# Interface variants of a nanobody against dehydrogenase/reductase SDR family member 11

The nanobody covers a surface of dehydrogenase/reductase SDR family member 11 formed by strands, two helices and adjoining loops. Charged side chains on the helices accompany a small hydrophobic patch.

Target sequence: MERWSGRLALVTGPSAGIGASVTRRLVAEGMRVVGAARSVERVQALADELKGHPGTLIPNKCDITKDDQVVSMFARIKRELGGVDVCVNNAGLAVLKDLLEGSPEEWCSMLDLNVVAVCLCTREAVASMRERDVDDGHVLHSTGWSLAGLPGCWLAARDSP

Starting nanobody (VHH): QGQLVESGGGLVQPGGSLRLSCADAGDNFEYHAMAWYRQAPGKERELVARIYVDGSTDYADFVKGRFTISRDNAKSTLYLQMNSLKPEDTAMYYCARKDYRYWLSDDAHYWGQGTRVTVSA

A model of the two together, with the target as the first chain:
Amino acid sequence: MERWSGRLALVTGPSAGIGASVTRRLVAEGMRVVGAARSVERVQALADELKGHPGTLIPNKCDITKDDQVVSMFARIKRELGGVDVCVNNAGLAVLKDLLEGSPEEWCSMLDLNVVAVCLCTREAVASMRERDVDDGHVLHSTGWSLAGLPGCWLAARDSP
Amino acid sequence: QGQLVESGGGLVQPGGSLRLSCADAGDNFEYHAMAWYRQAPGKERELVARIYVDGSTDYADFVKGRFTISRDNAKSTLYLQMNSLKPEDTAMYYCARKDYRYWLSDDAHYWGQGTRVTVSA
Repeated sequence: MERWSGRLALVTGPSAGIGASVTRRLVAEGMRVVGAARSVERVQALADELKGHPGTLIPNKCDITKDDQVVSMFARIKRELGGVDVCVNNAGLAVLKDLLEGSPEEWCSMLDLNVVAVCLCTREAVASMRERDVDDGHVLHSTGWSLAGLPGCWLAARDSP
Repeated sequence: QGQLVESGGGLVQPGGSLRLSCADAGDNFEYHAMAWYRQAPGKERELVARIYVDGSTDYADFVKGRFTISRDNAKSTLYLQMNSLKPEDTAMYYCARKDYRYWLSDDAHYWGQGTRVTVSA
């Protein structure tokens, strides 16, 4: 019996790039995967493609920069799916402008998606693991390599392309 | 596919009781919300009761405390205890498991074959 079969993962940004590869792999391992995105059309298409695999992709519309939407998503997960054992924070927006040309609004938007959203999802995922006494849970951060221009800038086991 | 098998239906007099069972032969029963639906002749299928992974339940208004949904995760089995049965409860009763590929839809389910309940004098 596979250790992960039937267990739940949350993946943000699940339908593009590394997020799609991670999602495909988790579904192939037999996991149920909630794929959170602001627009779910590509996530639904991926879920349909993965029909017949051991696990399942579960599309969910969520703006992960909004606390109320993240809290609501985790409440629904708890009631309907049990809770999160693996959280993959992959959604990201790289605004790669010369620092001299960026605006405070653009910097705040980048921080909302790349820091605030990660904190919100991580907070809720860890809470879910603790209340169920999960001791082998994982939180993975796909830090965009746009931050790699600063030496030693990594937050998790994984880089984003 | 073909993983849900209902049993326990039958003929019963008004005021009687039946206990429906649904065996889920698939893996991972404990990770799924489960439900009972019913369909009377000439009517649309309607929700009877739902039980969620956290153990919370929802009941249709017509149940009015007469039915109890429960689950036994060790046996991968869903139950519906039906008490104080009325002739209008006559229907085919279906076990349902949510199709999570369509989580945003309230009505996407995998279905069993159904078990008939007939309440008549």

Numbering is sequential along each chain and follows no antibody scheme. At the start, binder CDR1 rests against target G6 and R32, while CDR2 covers the helix end at target R79 to G82. CDR3 spans target I58 and L81 and reaches the helix bearing Q44 and D48.

All structures and changes in binding described here are computed, not measured experimentally. Each variant is made from, and compared with, the working design, meaning the best design so far.

## 1. V53→I and Y100→W

Together, V53→I in CDR2 and Y100→W in CDR3 are expected to hurt binding, and neither is kept. Binder V53 lies against target E80, L81 and G82, while binder Y100 covers target I58 and L81. Larger side chains may crowd this area, but the variant's placement is uncertain and the edits cannot be judged separately.

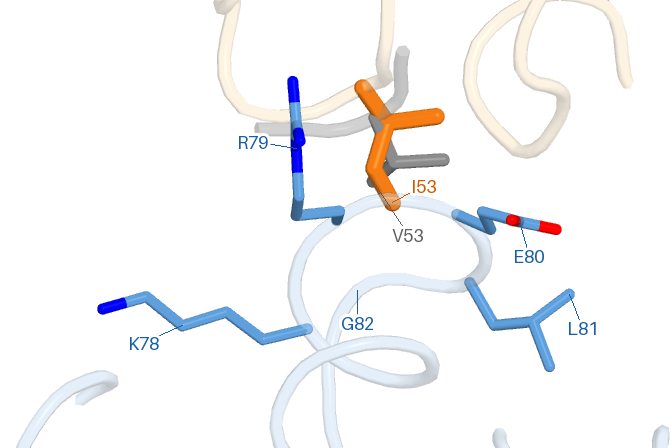
V53→I beside target R79 to G82, with the old side chain gray, the new one orange and target residues blue. Throughout, dashed lines are the polar contacts of just the one model drawn; a bond that most other predictions lack is treated as absent in the text.

## 2. N28→G

With N28→G in CDR1, predicted affinity is essentially unchanged, and the working design stays as it is. The asparagine only grazes target S5 and G6, and glycine makes no persistent contact. This side chain therefore appears to contribute little.

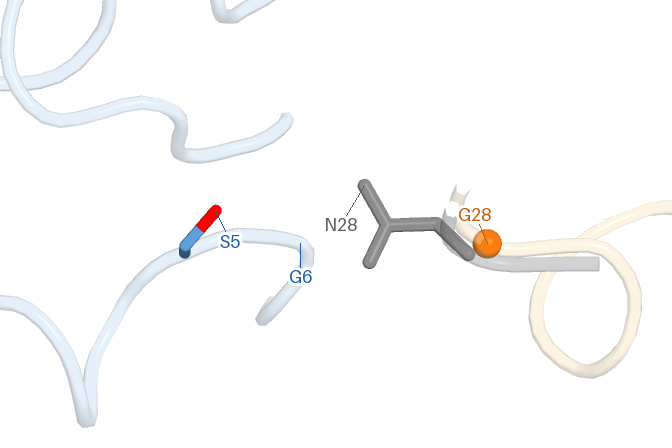
N28→G near target S5 and G6.

## 3. R101→Y

The calculation strongly disfavors R101→Y in CDR3, so arginine stays. Binder R101 hydrogen-bonds through its backbone to target Q44 and lies against target K51 despite their like charges. Tyrosine would remove that repulsion, yet the variant has no reliable binding geometry. A rigid ring may suit this polar surface less well than a flexible chain.

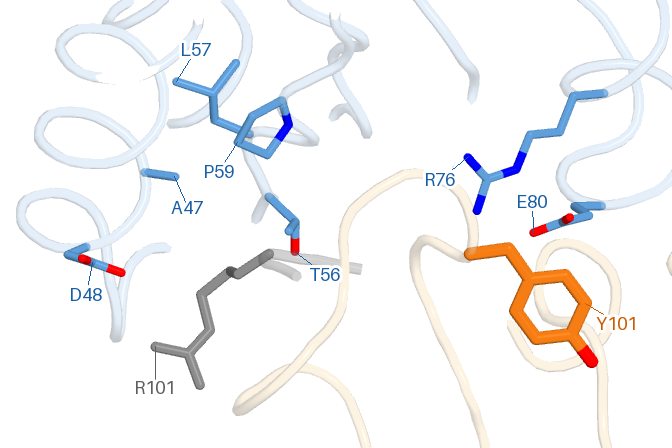
R101→Y, superimposed on the earlier design's pose, with target A47, D48, T56, L57 and P59.

## 4. Y31→F and Y102→L

Predicted affinity is far lower with Y31→F in CDR1 and Y102→L in CDR3, and both are dropped. Binder Y31 contacts target G6 and R32, while binder Y102 rests on target Q44 and hydrogen-bonds to D48. Leucine cannot supply that side-chain bond, a possible cause, but the modelled complex is uncertain and neither edit is isolated.

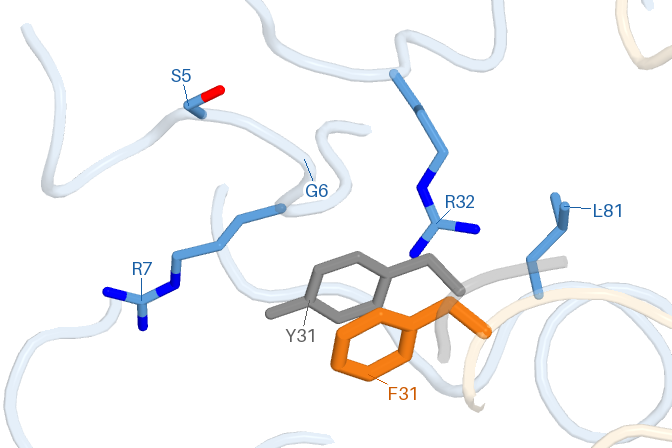
Y31→F with target S5, G6, R7 and R32.

## 5. A33→P

A33→P in CDR1 is computed to be favorable and enters the working design. Alanine scarcely reaches target E80, whereas proline packs against it. The hydrogen bond from binder Y100 also shifts from the backbone of target E80 to its side chain. Proline plausibly fills a small gap and may stiffen the loop.

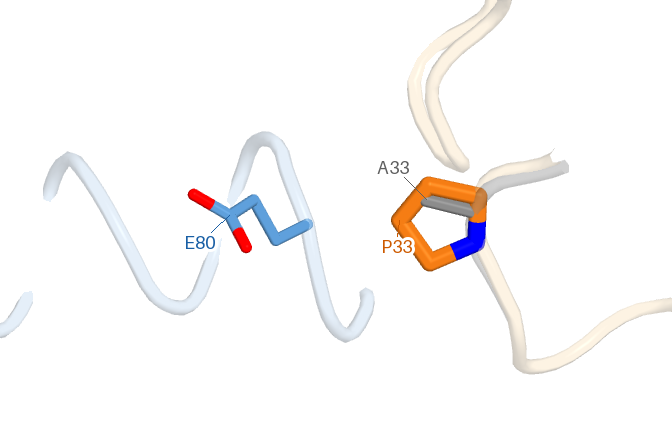
A33→P next to target E80.

## 6. Y52→Q and D58→Q

The CDR2 pair Y52→Q and D58→Q is disfavored by the calculation and is not retained. Binder Q52 preserves contact with target R79 and E80. However, the salt bridge from binder D58 to target R79 disappears, as does the hydrogen bond from binder S56 to that arginine. Loss of this polar network is a likely cost, although either edit could contribute.

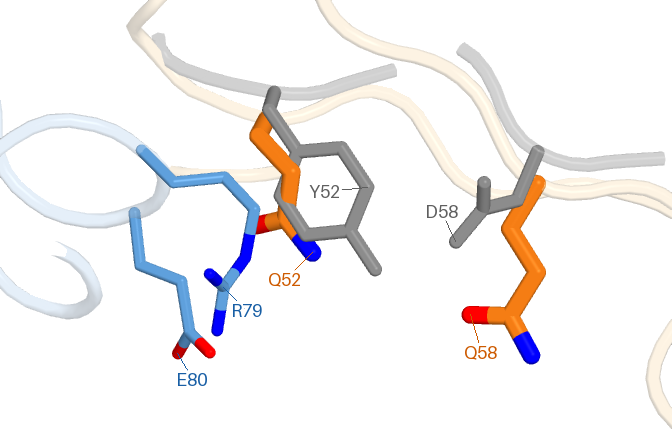
Y52→Q and D58→Q with target R79 and E80.

## 7. Y100→N and R101→I

Combining Y100→N and R101→I in CDR3 is expected to hurt greatly, so the working design stands. Binder Y100 covers target I58 and L81 and hydrogen-bonds to E80, while binder R101 meets target Q44 and K51. The edits would put a polar group on hydrophobic surface and a hydrophobic group on polar surface. Either mismatch may matter, but the new contacts cannot be assigned with confidence.

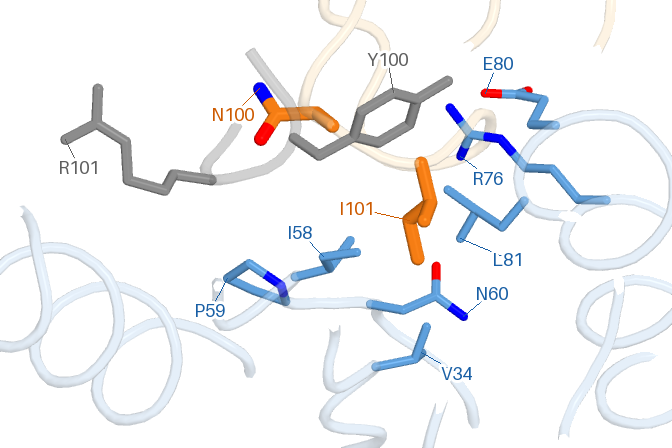
Y100→N and R101→I, overlaid on the earlier design's pose, with target I58, P59, N60, E80 and L81.

## 8. Y100→R

Y100→R is computed to be highly unfavorable and is discarded. The tyrosine ring lies on target I58 and L81, whereas the arginine variant finds no dependable placement. Burying a charge against these nonpolar residues probably costs more than nearby target E80 could repay.

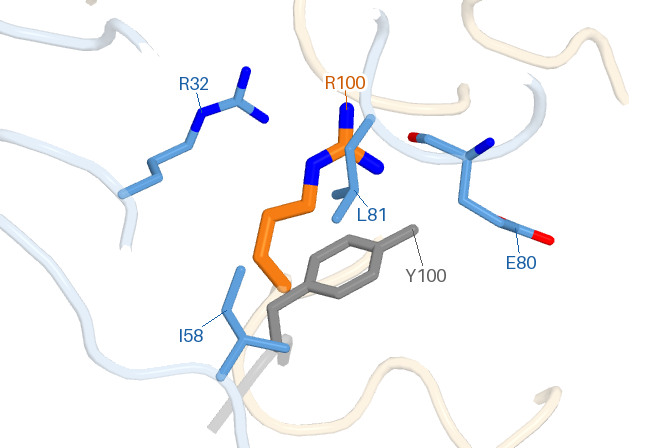
Y100→R among target R32, I58, E80 and L81.

## 9. Y52→L

Predicted affinity is lower with Y52→L in CDR2, so tyrosine remains. The ring touches target R79 and E80, but leucine reaches only R79. Binder P33 loses its packing against target E80, binder Y100 its hydrogen bond to that glutamate, and binder V53 its backbone bond to target R79. Although binder N28 gains a hydrogen bond to target S5, the losses suggest that the ring helps seat neighboring loops.

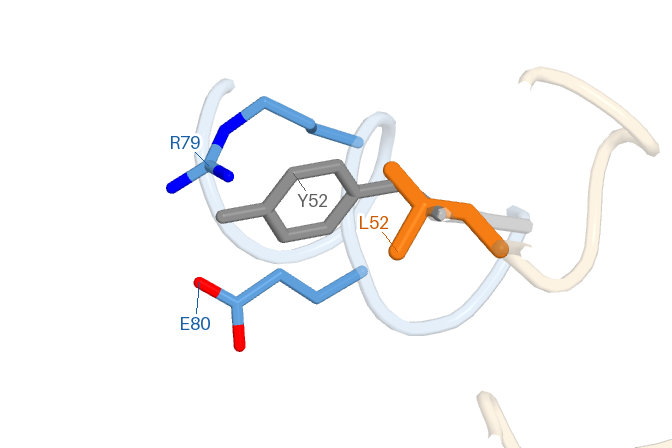
Y52→L beside target R79 and E80.

## 10. W103→E

W103→E in CDR3 is heavily disfavored by the calculation and is set aside. The tryptophan bridges target strand residues V34, I58 and N60 and helix residues R76, E80 and L81, with hydrogen bonds to R76 and E80. The glutamate variant has no well-defined position on the target. A smaller, charged side chain presumably cannot replace the broad indole surface.

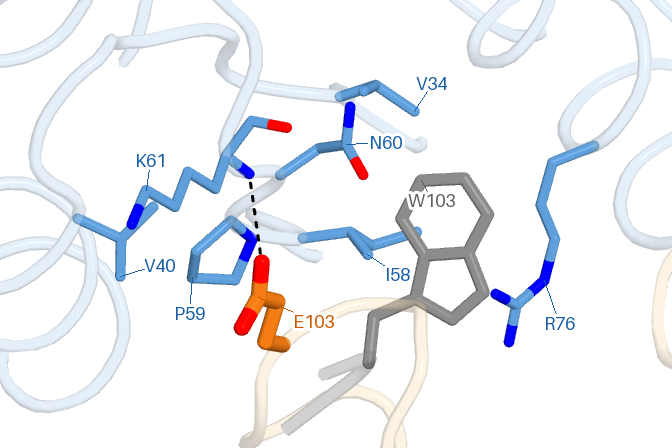
W103→E with target V34, I58, N60 and R76.

## 11. Y102→D

Y102→D in CDR3 is expected to hurt substantially and is not carried forward. Tyrosine lies against target Q44 and hydrogen-bonds to D48. Aspartate would give up both the ring and the donor group while bringing negative charge toward target D48. This explanation is tentative because the variant's own contacts are unresolved.

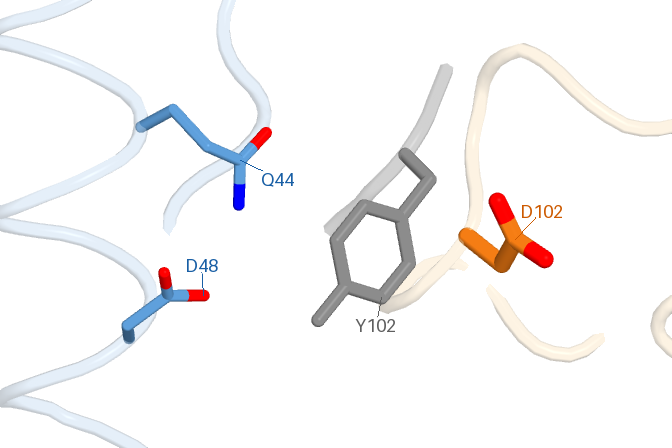
Y102→D near target Q44 and D48.

## 12. Y100→L

With Y100→L, predicted affinity is much higher, and leucine joins P33 in the working design. It keeps the contacts with target I58 and L81 and adds target R32. The hydrogen bond from this position to target E80 is lost, as is the contact between binder W103 and target V34. A compact aliphatic side chain seems to fit the hydrophobic patch well enough to outweigh those losses.

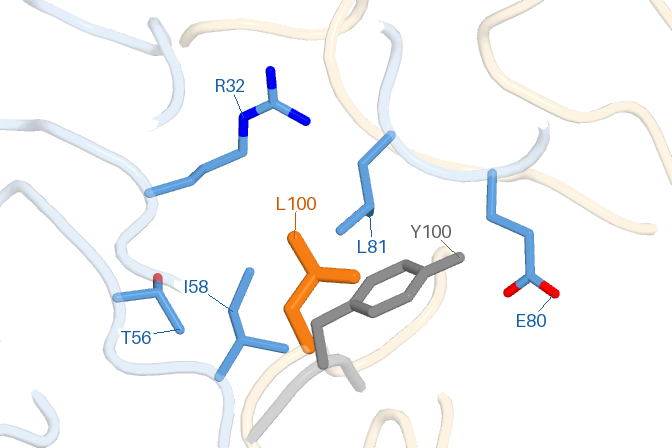
Y100→L among target R32, T56, I58, E80 and L81.

## 13. W103→D

W103→D is computed to be very unfavorable, and tryptophan is retained. In the working design it contacts target I58, N60, R76, I77, E80 and L81, while the aspartate variant cannot be placed reliably. As with glutamate, an acid probably leaves hydrophobic surface uncovered and may repel target E80.

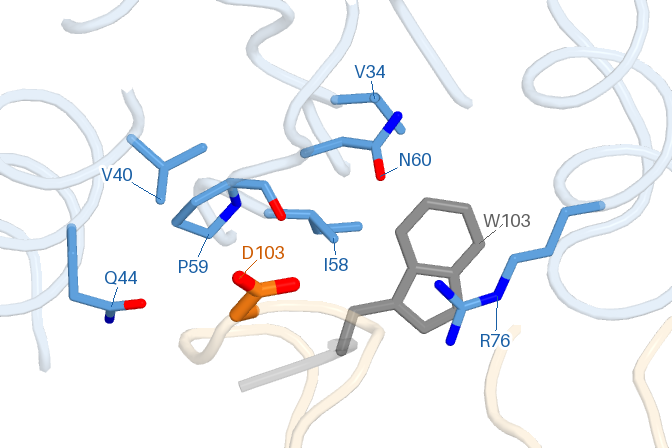
W103→D, superimposed on the earlier design's pose, with target V34, I58, N60 and R76.

## 14. H32→Y and H109→Y

The calculation favors H32→Y in CDR1 together with H109→Y in CDR3, and both pass into the working design. Neither histidine has a lasting target contact. Binder Y32 brushes target R32 and T56, binder Y109 still makes no stable contact, and binder L100 gains packing against target T56. These small changes do not clearly explain the result, and neither edit can be credited alone.

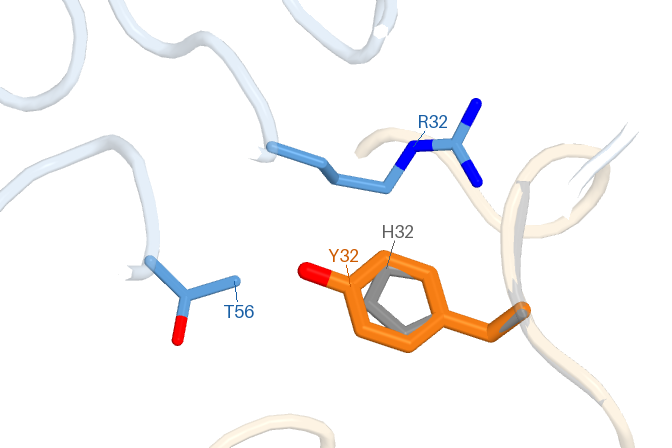
H32→Y beside target R32 and T56.

## 15. D54→Y and R101→L

D54→Y in CDR2 with R101→L in CDR3 gives a far lower predicted affinity, and neither is adopted. Binder position 54 trades its backbone bond and packing with target R79 for contacts with target G82 and R132. Binder L101 still meets target Q44, A47 and K51 but lacks the salt bridge that arginine now makes with target D48.

Hydrogen bonds from binder S56 to target R79 and from binder Y102 to target D48 also vanish, and binder L100 leaves target L81. Disruption at both helices probably explains the decline, though each edit's share is unknown.

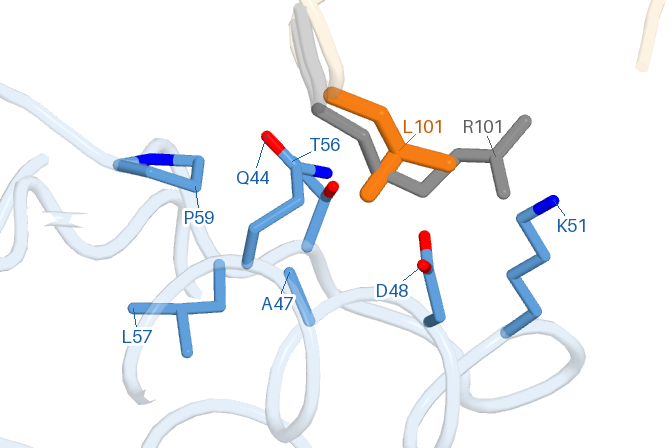
R101→L with target Q44, A47, D48 and K51.

## 16. P33→V

P33→V in CDR1 is expected to hurt, so proline stays. Proline now contacts target E80 and L81, whereas valine reaches only E80. Binder V53, L100 and R101 also lose contact with target G82, T56 and A47, respectively. Such scattered losses suggest that the proline ring helps position the surrounding loops.

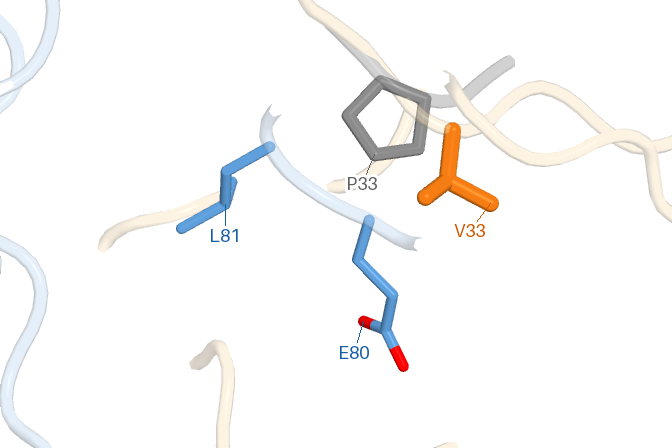
P33→V next to target E80 and L81.

## 17. R101→E

The charge reversal R101→E is computed to be roughly neutral, and the working design keeps arginine. Arginine forms a salt bridge with target D48 while lying near like-charged K51. Glutamate does the reverse, pairing with target K51 while lying near D48. It also hydrogen-bonds to target Q44 and the D48 backbone, while binder L100 loses contact with target T56. Attraction and repulsion appear to balance similarly for either charge.

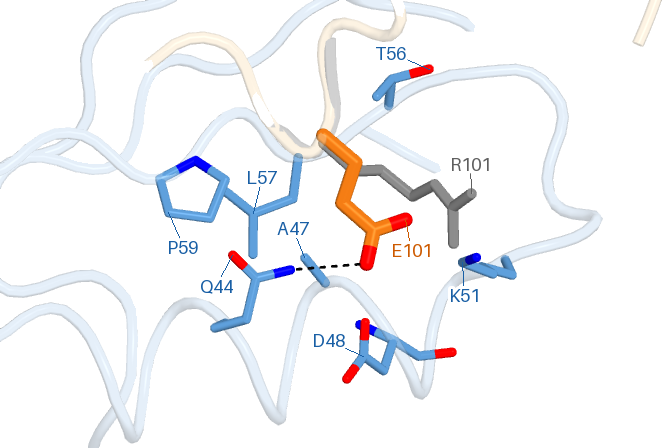
R101→E among target Q44, A47, D48 and K51.

## 18. L100→P

L100→P is strongly disfavored by the calculation, leaving leucine in place. Proline retains contact with target T56 and I58 but loses R32 and L81. Binder Y32 packs against those vacated residues, and binder V53 loses contact with target G82. Proline probably covers too little of the patch and may distort the CDR3 backbone.

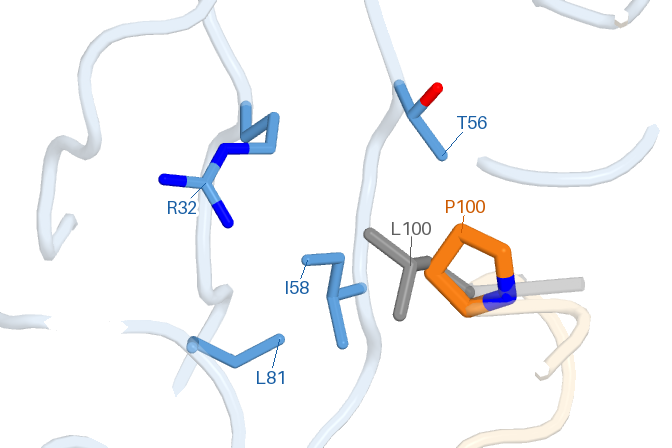
L100→P with target R32, T56, I58 and L81.

## Final design and target preferences

The best design overall is variant 14, which carries A33→P, Y100→L, H32→Y and H109→Y. Its predicted affinity is far higher than that of the start, and its interface is modelled with confidence.

Final sequence: QGQLVESGGGLVQPGGSLRLSCADAGDNFEYYPMAWYRQAPGKERELVARIYVDGSTDYADFVKGRFTISRDNAKSTLYLQMNSLKPEDTAMYYCARKDLRYWLSDDAYYWGQGTRVTVSA

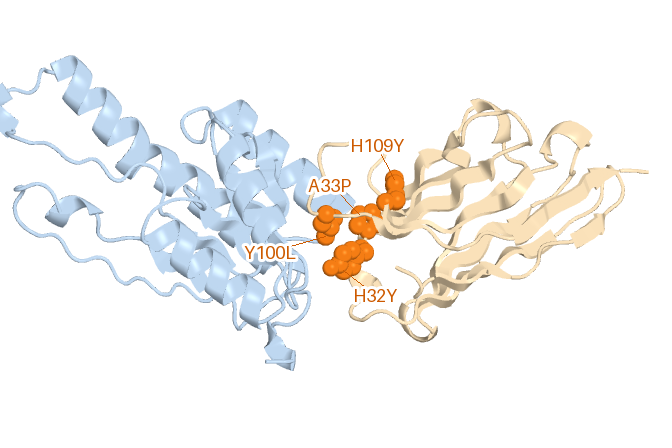
The whole final complex, with the target pale blue, the binder pale orange and side chains that differ from the start as orange spheres.

The predictions favor a hydrophobic center, with binder L100 and W103 covering target I58 and L81. At binder position 100, leucine is much preferred to tyrosine, even at the cost of a hydrogen bond. Beside target E80, proline suits binder position 33 better than alanine or valine, and tyrosine suits position 52 better than leucine.

Around this center, the predictions favor polar partners for the charged helices. Binder Y102 hydrogen-bonds to target D48, and binder position 101 accepts arginine or glutamate between target D48 and K51. Binder D54, S56 and D58 hold target R79, although positions 54 and 58 are tested only in paired edits and 56 is never varied. Binder Y32 and Y109 are likewise supported only as a pair, while position 28 tolerates glycine.

The calculations argue against acids at binder positions 102 and 103, arginine or proline at 100, tyrosine at 101, and combinations that dismantle the polar network around target R79.